Q: What chemical problem does this site on a Mor transcription activator family protein pose?

A: Its strands and loops present greasy side chains and backbone groups, with charged residues nearby. A binder has to cover the nonpolar surface while giving any polar atom it buries a partner to replace water.

Q: The target sequence is: MAELNLINEMLTSASVRLGKGEEGTAVKGIRSICKYFGGQMIFLPKFKIDGSETVEELRGVLADAVGDGAAEQILEVLMAQFGGVPLYIPQECRAFRDEVAKEIYERYDGTKETRGDLCREYKMSFSQIYRLYHRAIELKEDALQYKLFDDFNER

The starting design, a 67-residue minibinder, is: DDDDDDEEYEEFEREFERLLERASRRGSIDERQREQLRETFRQMREDGASSEHYKKLFEWIRRRYGQ

What kind of evidence do we have?

A: All the structures and binding effects here come from computation, with no measurement behind them.

Q: Each step mutates the current lead, initially the starting design. What does Leu57Gln do, in the binder's third helix?

A: It ranks lower. Leu57 rests against target Met41 and Pro86, and with glutamine there is no reliable model of the complex. A polar amide probably suits that greasy patch poorly.

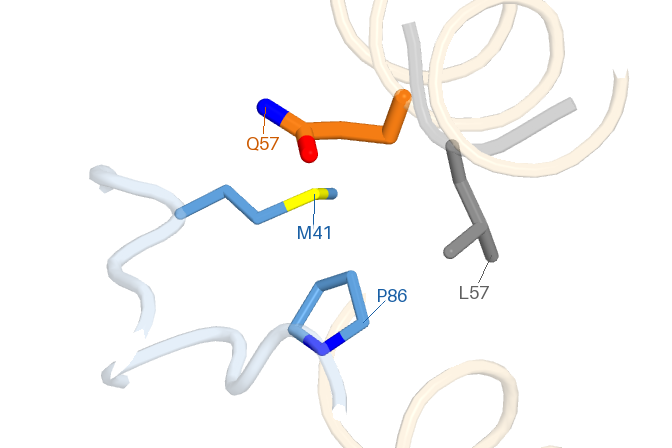
Leu57Gln laid onto the earlier pose by target Met41 and Pro86, with the old side chain gray, the new one orange and target residues blue. Here and below, any dashes link polar atoms that lie close in one sampled model; the text counts only contacts that most of the models share.

Q: And Leu37Asn, in the second helix?

A: Predicted binding is greatly reduced. Leu37 lies against target Val85, while the asparagine variant finds no convincing pose. The shorter, polar side chain likely gives up useful hydrophobic contact.

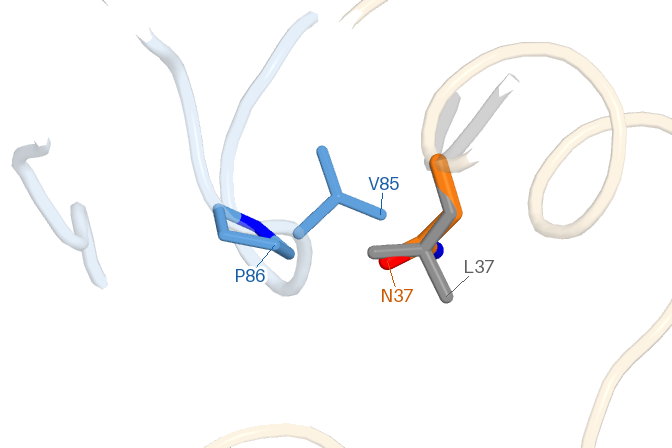
Leu37Asn with target Val85 and Pro86.

Q: What about His53Ile, in the third helix?

A: It ranks higher and becomes the current lead. His53 hydrogen-bonds to the backbone of target Gly39 and touches target Tyr88; isoleucine keeps only the ring contact. Binder Leu37 gains target Pro86, while binder Arg32 and Glu39 lose hydrogen bonds to the target backbone. Nonpolar packing seems to outweigh those losses.

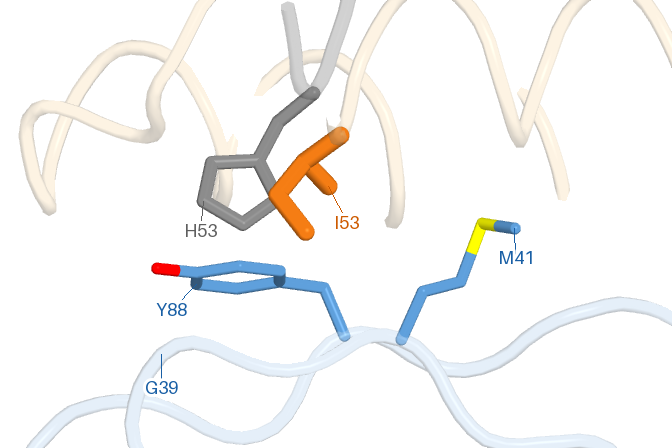
His53Ile with target Gly39, Met41 and Tyr88.

Q: How does Asp47Arg fare, in the second helix?

A: It ranks far lower. Asp47 forms a salt bridge with target Arg94, hydrogen-bonds to target Tyr88 and the Gln91 backbone, and touches Pro90. The arginine variant cannot be placed with confidence, plausibly because a bulky positive group now faces another.

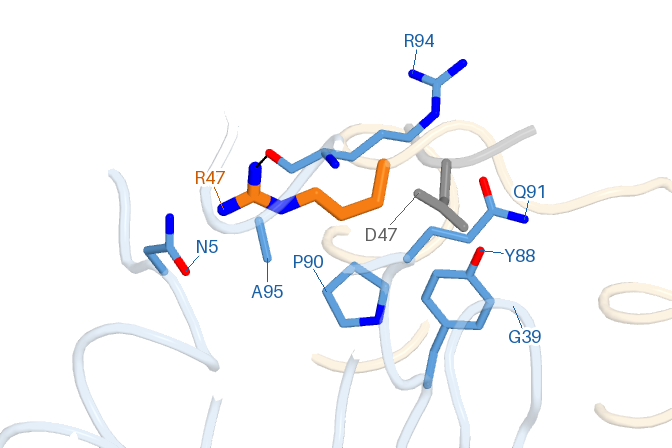
Asp47Arg among target residues including Tyr88, Pro90, Gln91 and Arg94.

Q: And Leu57Phe?

A: Predicted binding is reduced. Phenylalanine still meets target Met41 and Pro86, and binder Met44 gains contact with Met41. However, binder Gln33 loses target Val85, and binder Asp47 no longer packs against target Arg94. The larger ring may disturb the fit.

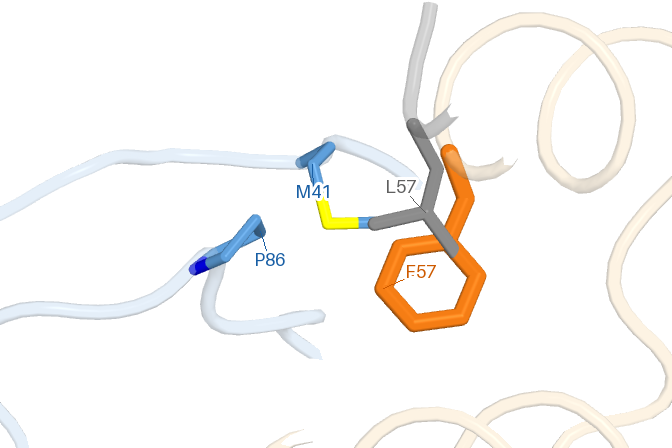
Leu57Phe with target Met41 and Pro86.

Q: What happens with Glu39Ala, in the second helix?

A: Predicted binding is greatly improved, and this becomes the current lead. Glu39 only grazes target Leu4 and Leu6, whereas alanine nestles against both. Binder Arg32 gains a salt bridge with target Glu9 and recovers its bond to the Gln81 backbone, as binder Gln36 switches its backbone bond from target Gln81 to Phe82. Removing a charge beside the leucines probably lets the helix settle better.

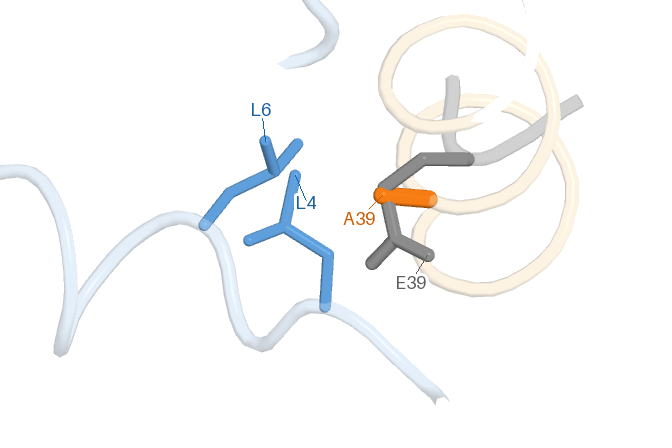
Glu39Ala with target Leu4 and Leu6.

Q: Does Arg64Gln, in the third helix, make a difference?

A: Predicted binding is essentially unchanged. Neither side chain makes lasting contact with the target, and the current lead keeps its arginine.

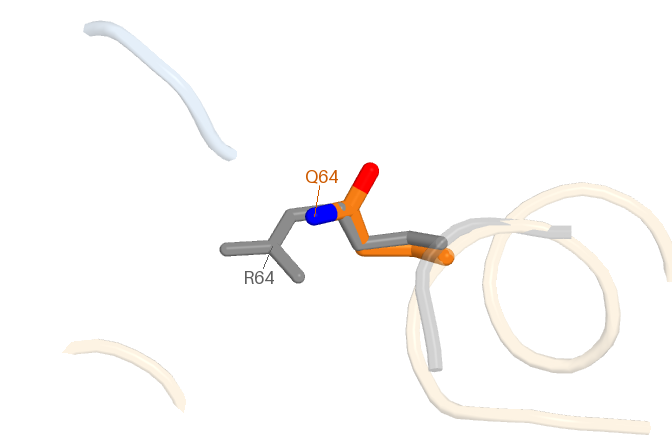
Arg64Gln, with no target residue close enough to be drawn.

Q: What about Gln43Glu in the second helix, together with Glu52Lys in the third?

A: The pair ranks higher, and both are carried forward. Gln43 touches target Tyr88 and Pro90; glutamate touches Leu6 and Tyr88 and forms a salt bridge with target Arg94. Binder Glu46 also comes to rest against that arginine. Position 52 has no lasting contact either way. The new salt bridge is a plausible cause, but neither mutation is tested alone.

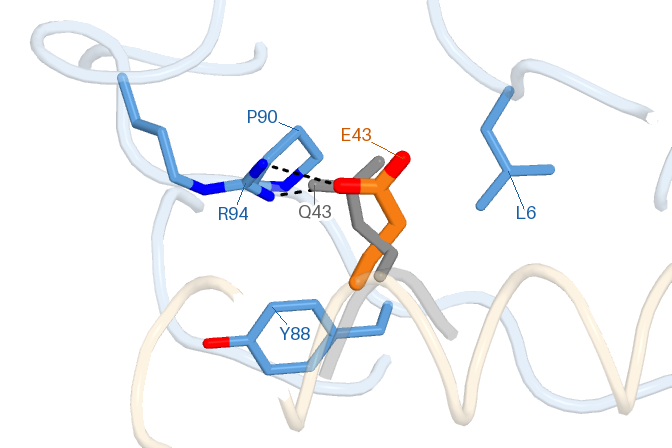
Gln43Glu with target Leu6, Tyr88, Pro90 and Arg94.

Q: And Leu57Arg?

A: This ranks far lower. Arginine keeps target Met41 but loses Pro86. Despite new contacts elsewhere, binder Ala49 and Ile53 come away from target Tyr88, and binder Trp60 from target Val85. Alongside glutamine and phenylalanine, it suggests the patch prefers both leucine's nonpolar character and its size.

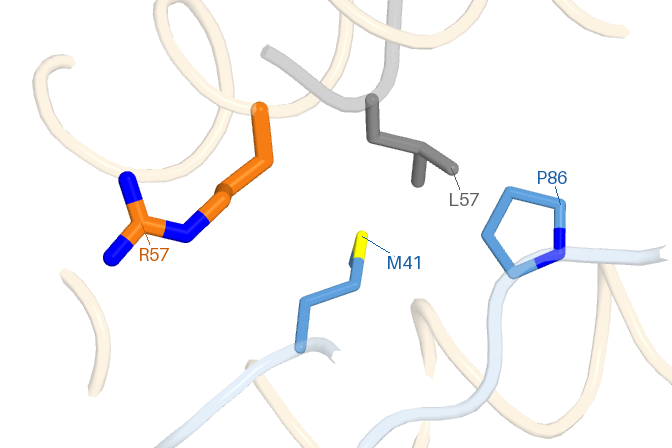
Leu57Arg with target Met41 and Pro86.

Q: How does Asp47Gln compare with the current lead?

A: Predicted binding is sharply reduced. Glutamine still touches target Tyr88, Pro90 and Arg94, and its backbone bonds to Arg94. Gone are the salt bridge and the hydrogen bonds to Tyr88 and Gln91, and binder Gln36 loses its bonds to the target backbone at Phe82 and Val85. A longer, neutral amide apparently cannot stand in for the short carboxylate.

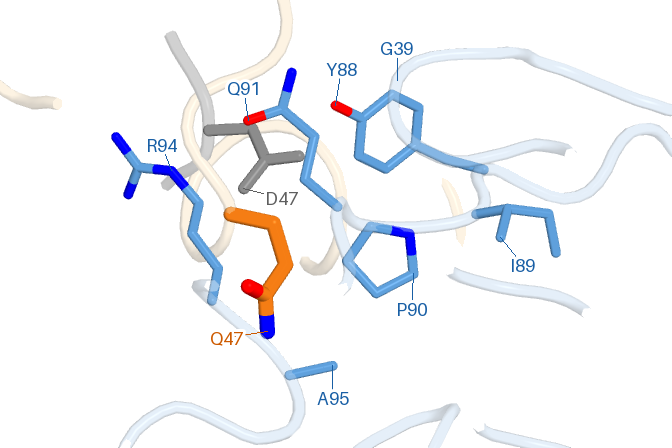
Asp47Gln among target residues including Tyr88, Pro90, Gln91 and Arg94.

Q: What does Thr40Ile do, in the second helix?

A: It ranks much lower. Thr40 hydrogen-bonds to the target backbone at Pro86 and Tyr88 and sits against Tyr88. Isoleucine has no hydroxyl and only brushes its surroundings, and binder Gln36 again loses its bonds to target Phe82 and Val85. Although the neighborhood is greasy, its backbone seems to need a small polar partner.

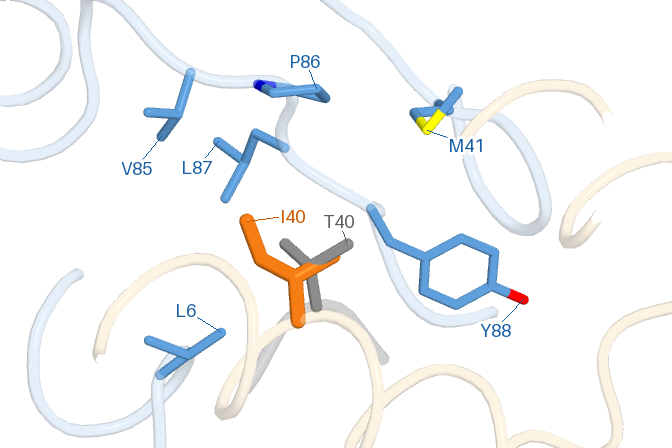
Thr40Ile with target Leu6, Met41, Val85, Pro86, Leu87 and Tyr88.

Q: And Met44Leu in the second helix with Lys56Gly in the third?

A: Together they rank lower. Leucine keeps methionine's contact with target Tyr88 and adds Met41, while glycine gives up lysine's contact with Met41. Binder Ala49 leaves Tyr88, and binder Gln36 loses its bond to the target's Pro86 backbone. Glycine also tends to destabilize helices, but the two effects cannot be separated.

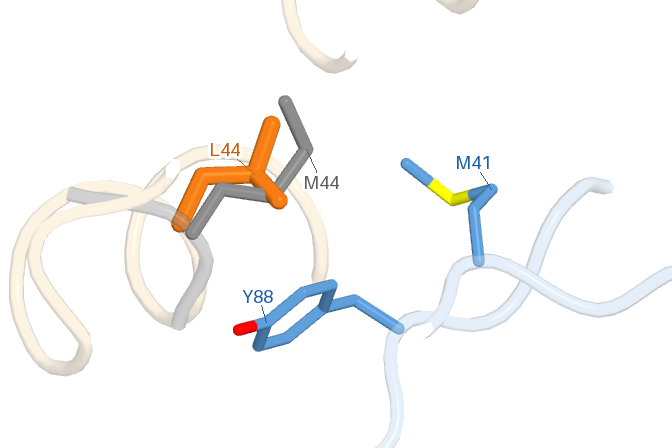
Met44Leu with target Met41 and Tyr88.

Q: What about Glu46Asp, in the second helix?

A: It ranks about level, so Glu46 stays. Both acids lie against target Arg94, and the difference in length seems to matter little.

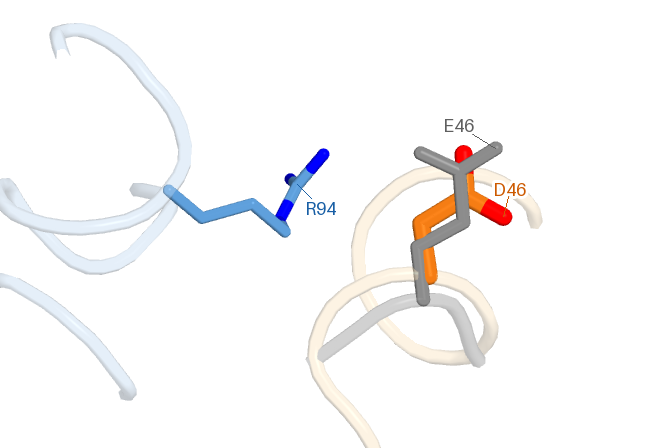
Glu46Asp with target Arg94.

Q: And Met44Trp?

A: Predicted binding is much reduced. Met44 lies against target Tyr88, and the tryptophan variant has no dependable pose. A rigid indole may be too large for a space that flexible methionine fits.

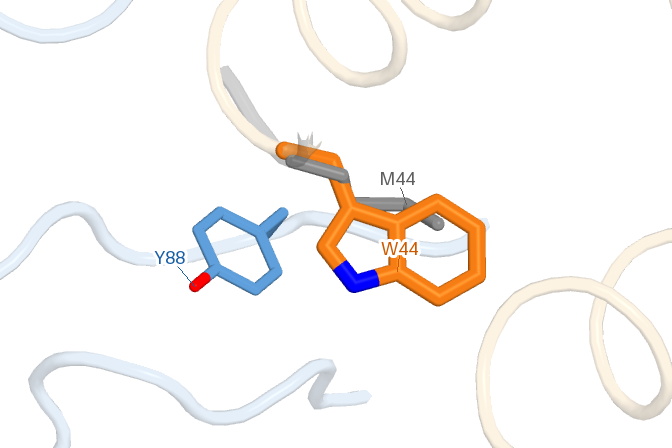
Met44Trp laid onto the earlier pose beside target Tyr88.

Q: How does Ala49Val fare, in the loop between those helices?

A: It ranks lower. Both residues touch target Tyr88, and binder Thr40 and Glu43 gain some packing. But binder Gln36 trades its bonds to the target backbone at Phe82, Val85 and Pro86 for a bond to Gln81. The extra bulk may shift how the binder sits.

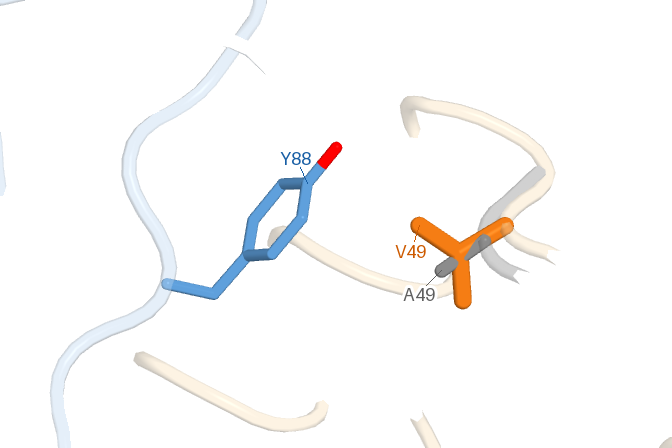
Ala49Val with target Tyr88.

Q: What about Thr40Glu with Ala49Leu?

A: The pair ranks far lower and yields no trustworthy pose. Glutamate removes the hydroxyl that bonds to the target backbone, and leucine adds bulk beside target Tyr88. Either could contribute, given the earlier steps at these positions.

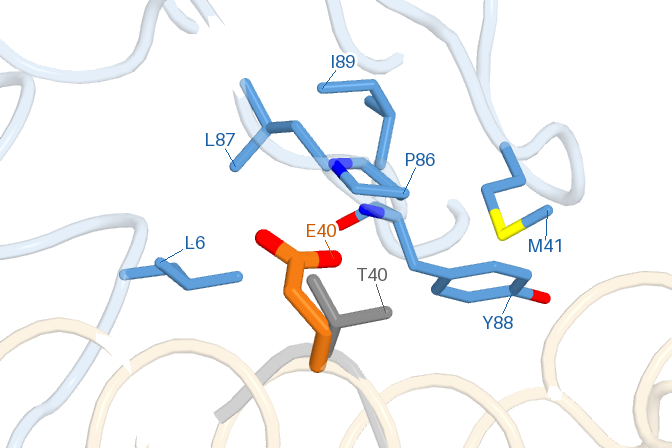
Thr40Glu laid onto the earlier pose among target residues including Pro86, Leu87 and Tyr88.

Q: And Leu37Phe with Glu43Lys?

A: Predicted binding is greatly reduced. Phenylalanine keeps leucine's contacts with target Val85 and Pro86. Lysine keeps target Leu6 and Tyr88 and adds Pro90, but the salt bridge with Arg94 disappears. Binder Gln36 also exchanges its bonds to target Phe82 and Val85 for a bond to Gln81. Charge reversal is a reasonable suspect, though the larger ring may contribute.

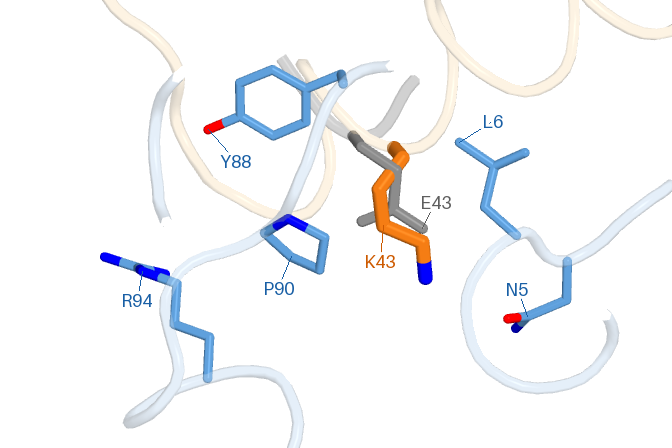
Glu43Lys with target Asn5, Leu6, Tyr88, Pro90 and Arg94.

Q: What happens with Gln33Trp, in the second helix, plus Asp47Gln?

A: This ranks far lower, with no reliable pose. In the current lead, Gln33 touches target Val85 and Asp47 pairs with target Arg94. Asp47Gln alone already ranks far lower, so little can be inferred about the tryptophan except that it brings no rescue.

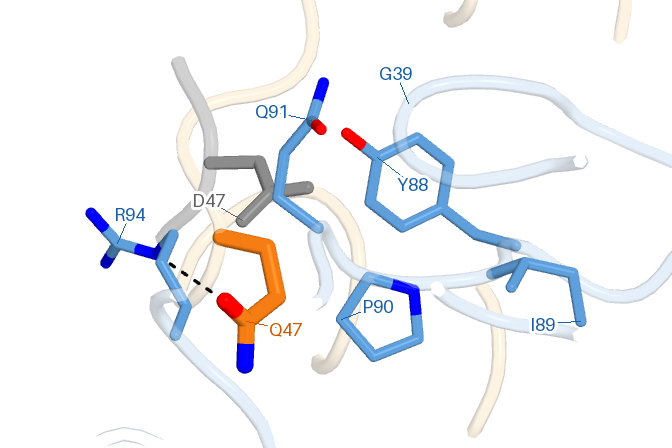
Asp47Gln among target residues including Gly39, Tyr88, Gln91 and Arg94.

Q: Which design ranks highest overall?

A: The one carrying His53Ile, Glu39Ala, Gln43Glu and Glu52Lys. It ranks far above the start, and its interface is predicted with confidence.

Its sequence is: DDDDDDEEYEEFEREFERLLERASRRGSIDERQREQLRATFREMREDGASSKIYKKLFEWIRRRYGQ

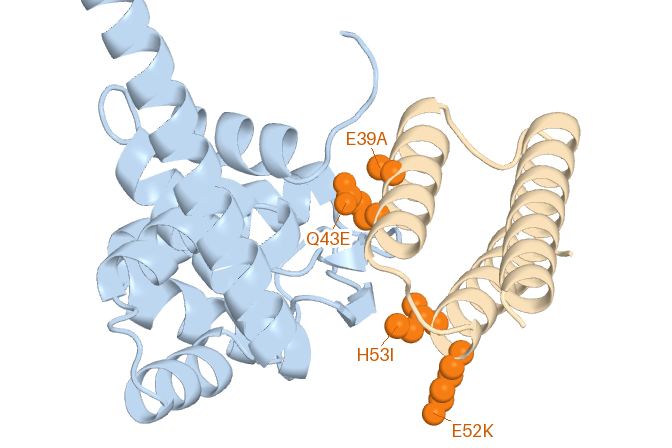
The final complex, with the target pale blue, the binder pale orange and side chains that differ from the start as orange spheres.

Q: So what does this target want from a binder?

A: The predictions favor well-fitted nonpolar side chains around a few precise polar ones. On the binder, that means Leu37 against target Val85 and Pro86, Leu57 against Met41 and Pro86, and a small Ala39 against Leu4 and Leu6. Binder Met44, Ala49 and Ile53 surround target Tyr88.

The polar anchors are binder Thr40, bonding to the target backbone, and Asp47, pairing with target Arg94. A second acid at binder position 43 looks helpful, though it is only tested alongside other mutations. Binder Arg32, Gln36 and Trp60 also line the modelled interface but are never varied, and Gln36 loses backbone bonds in several lower-ranking designs. Positions 46 and 64 tolerate the mutations tried.

The predictions disfavor polar replacements for Leu37 or Leu57, extra bulk at binder positions 44, 49 and 57, loss of the Thr40 hydroxyl, and neutral or positive replacements for Asp47.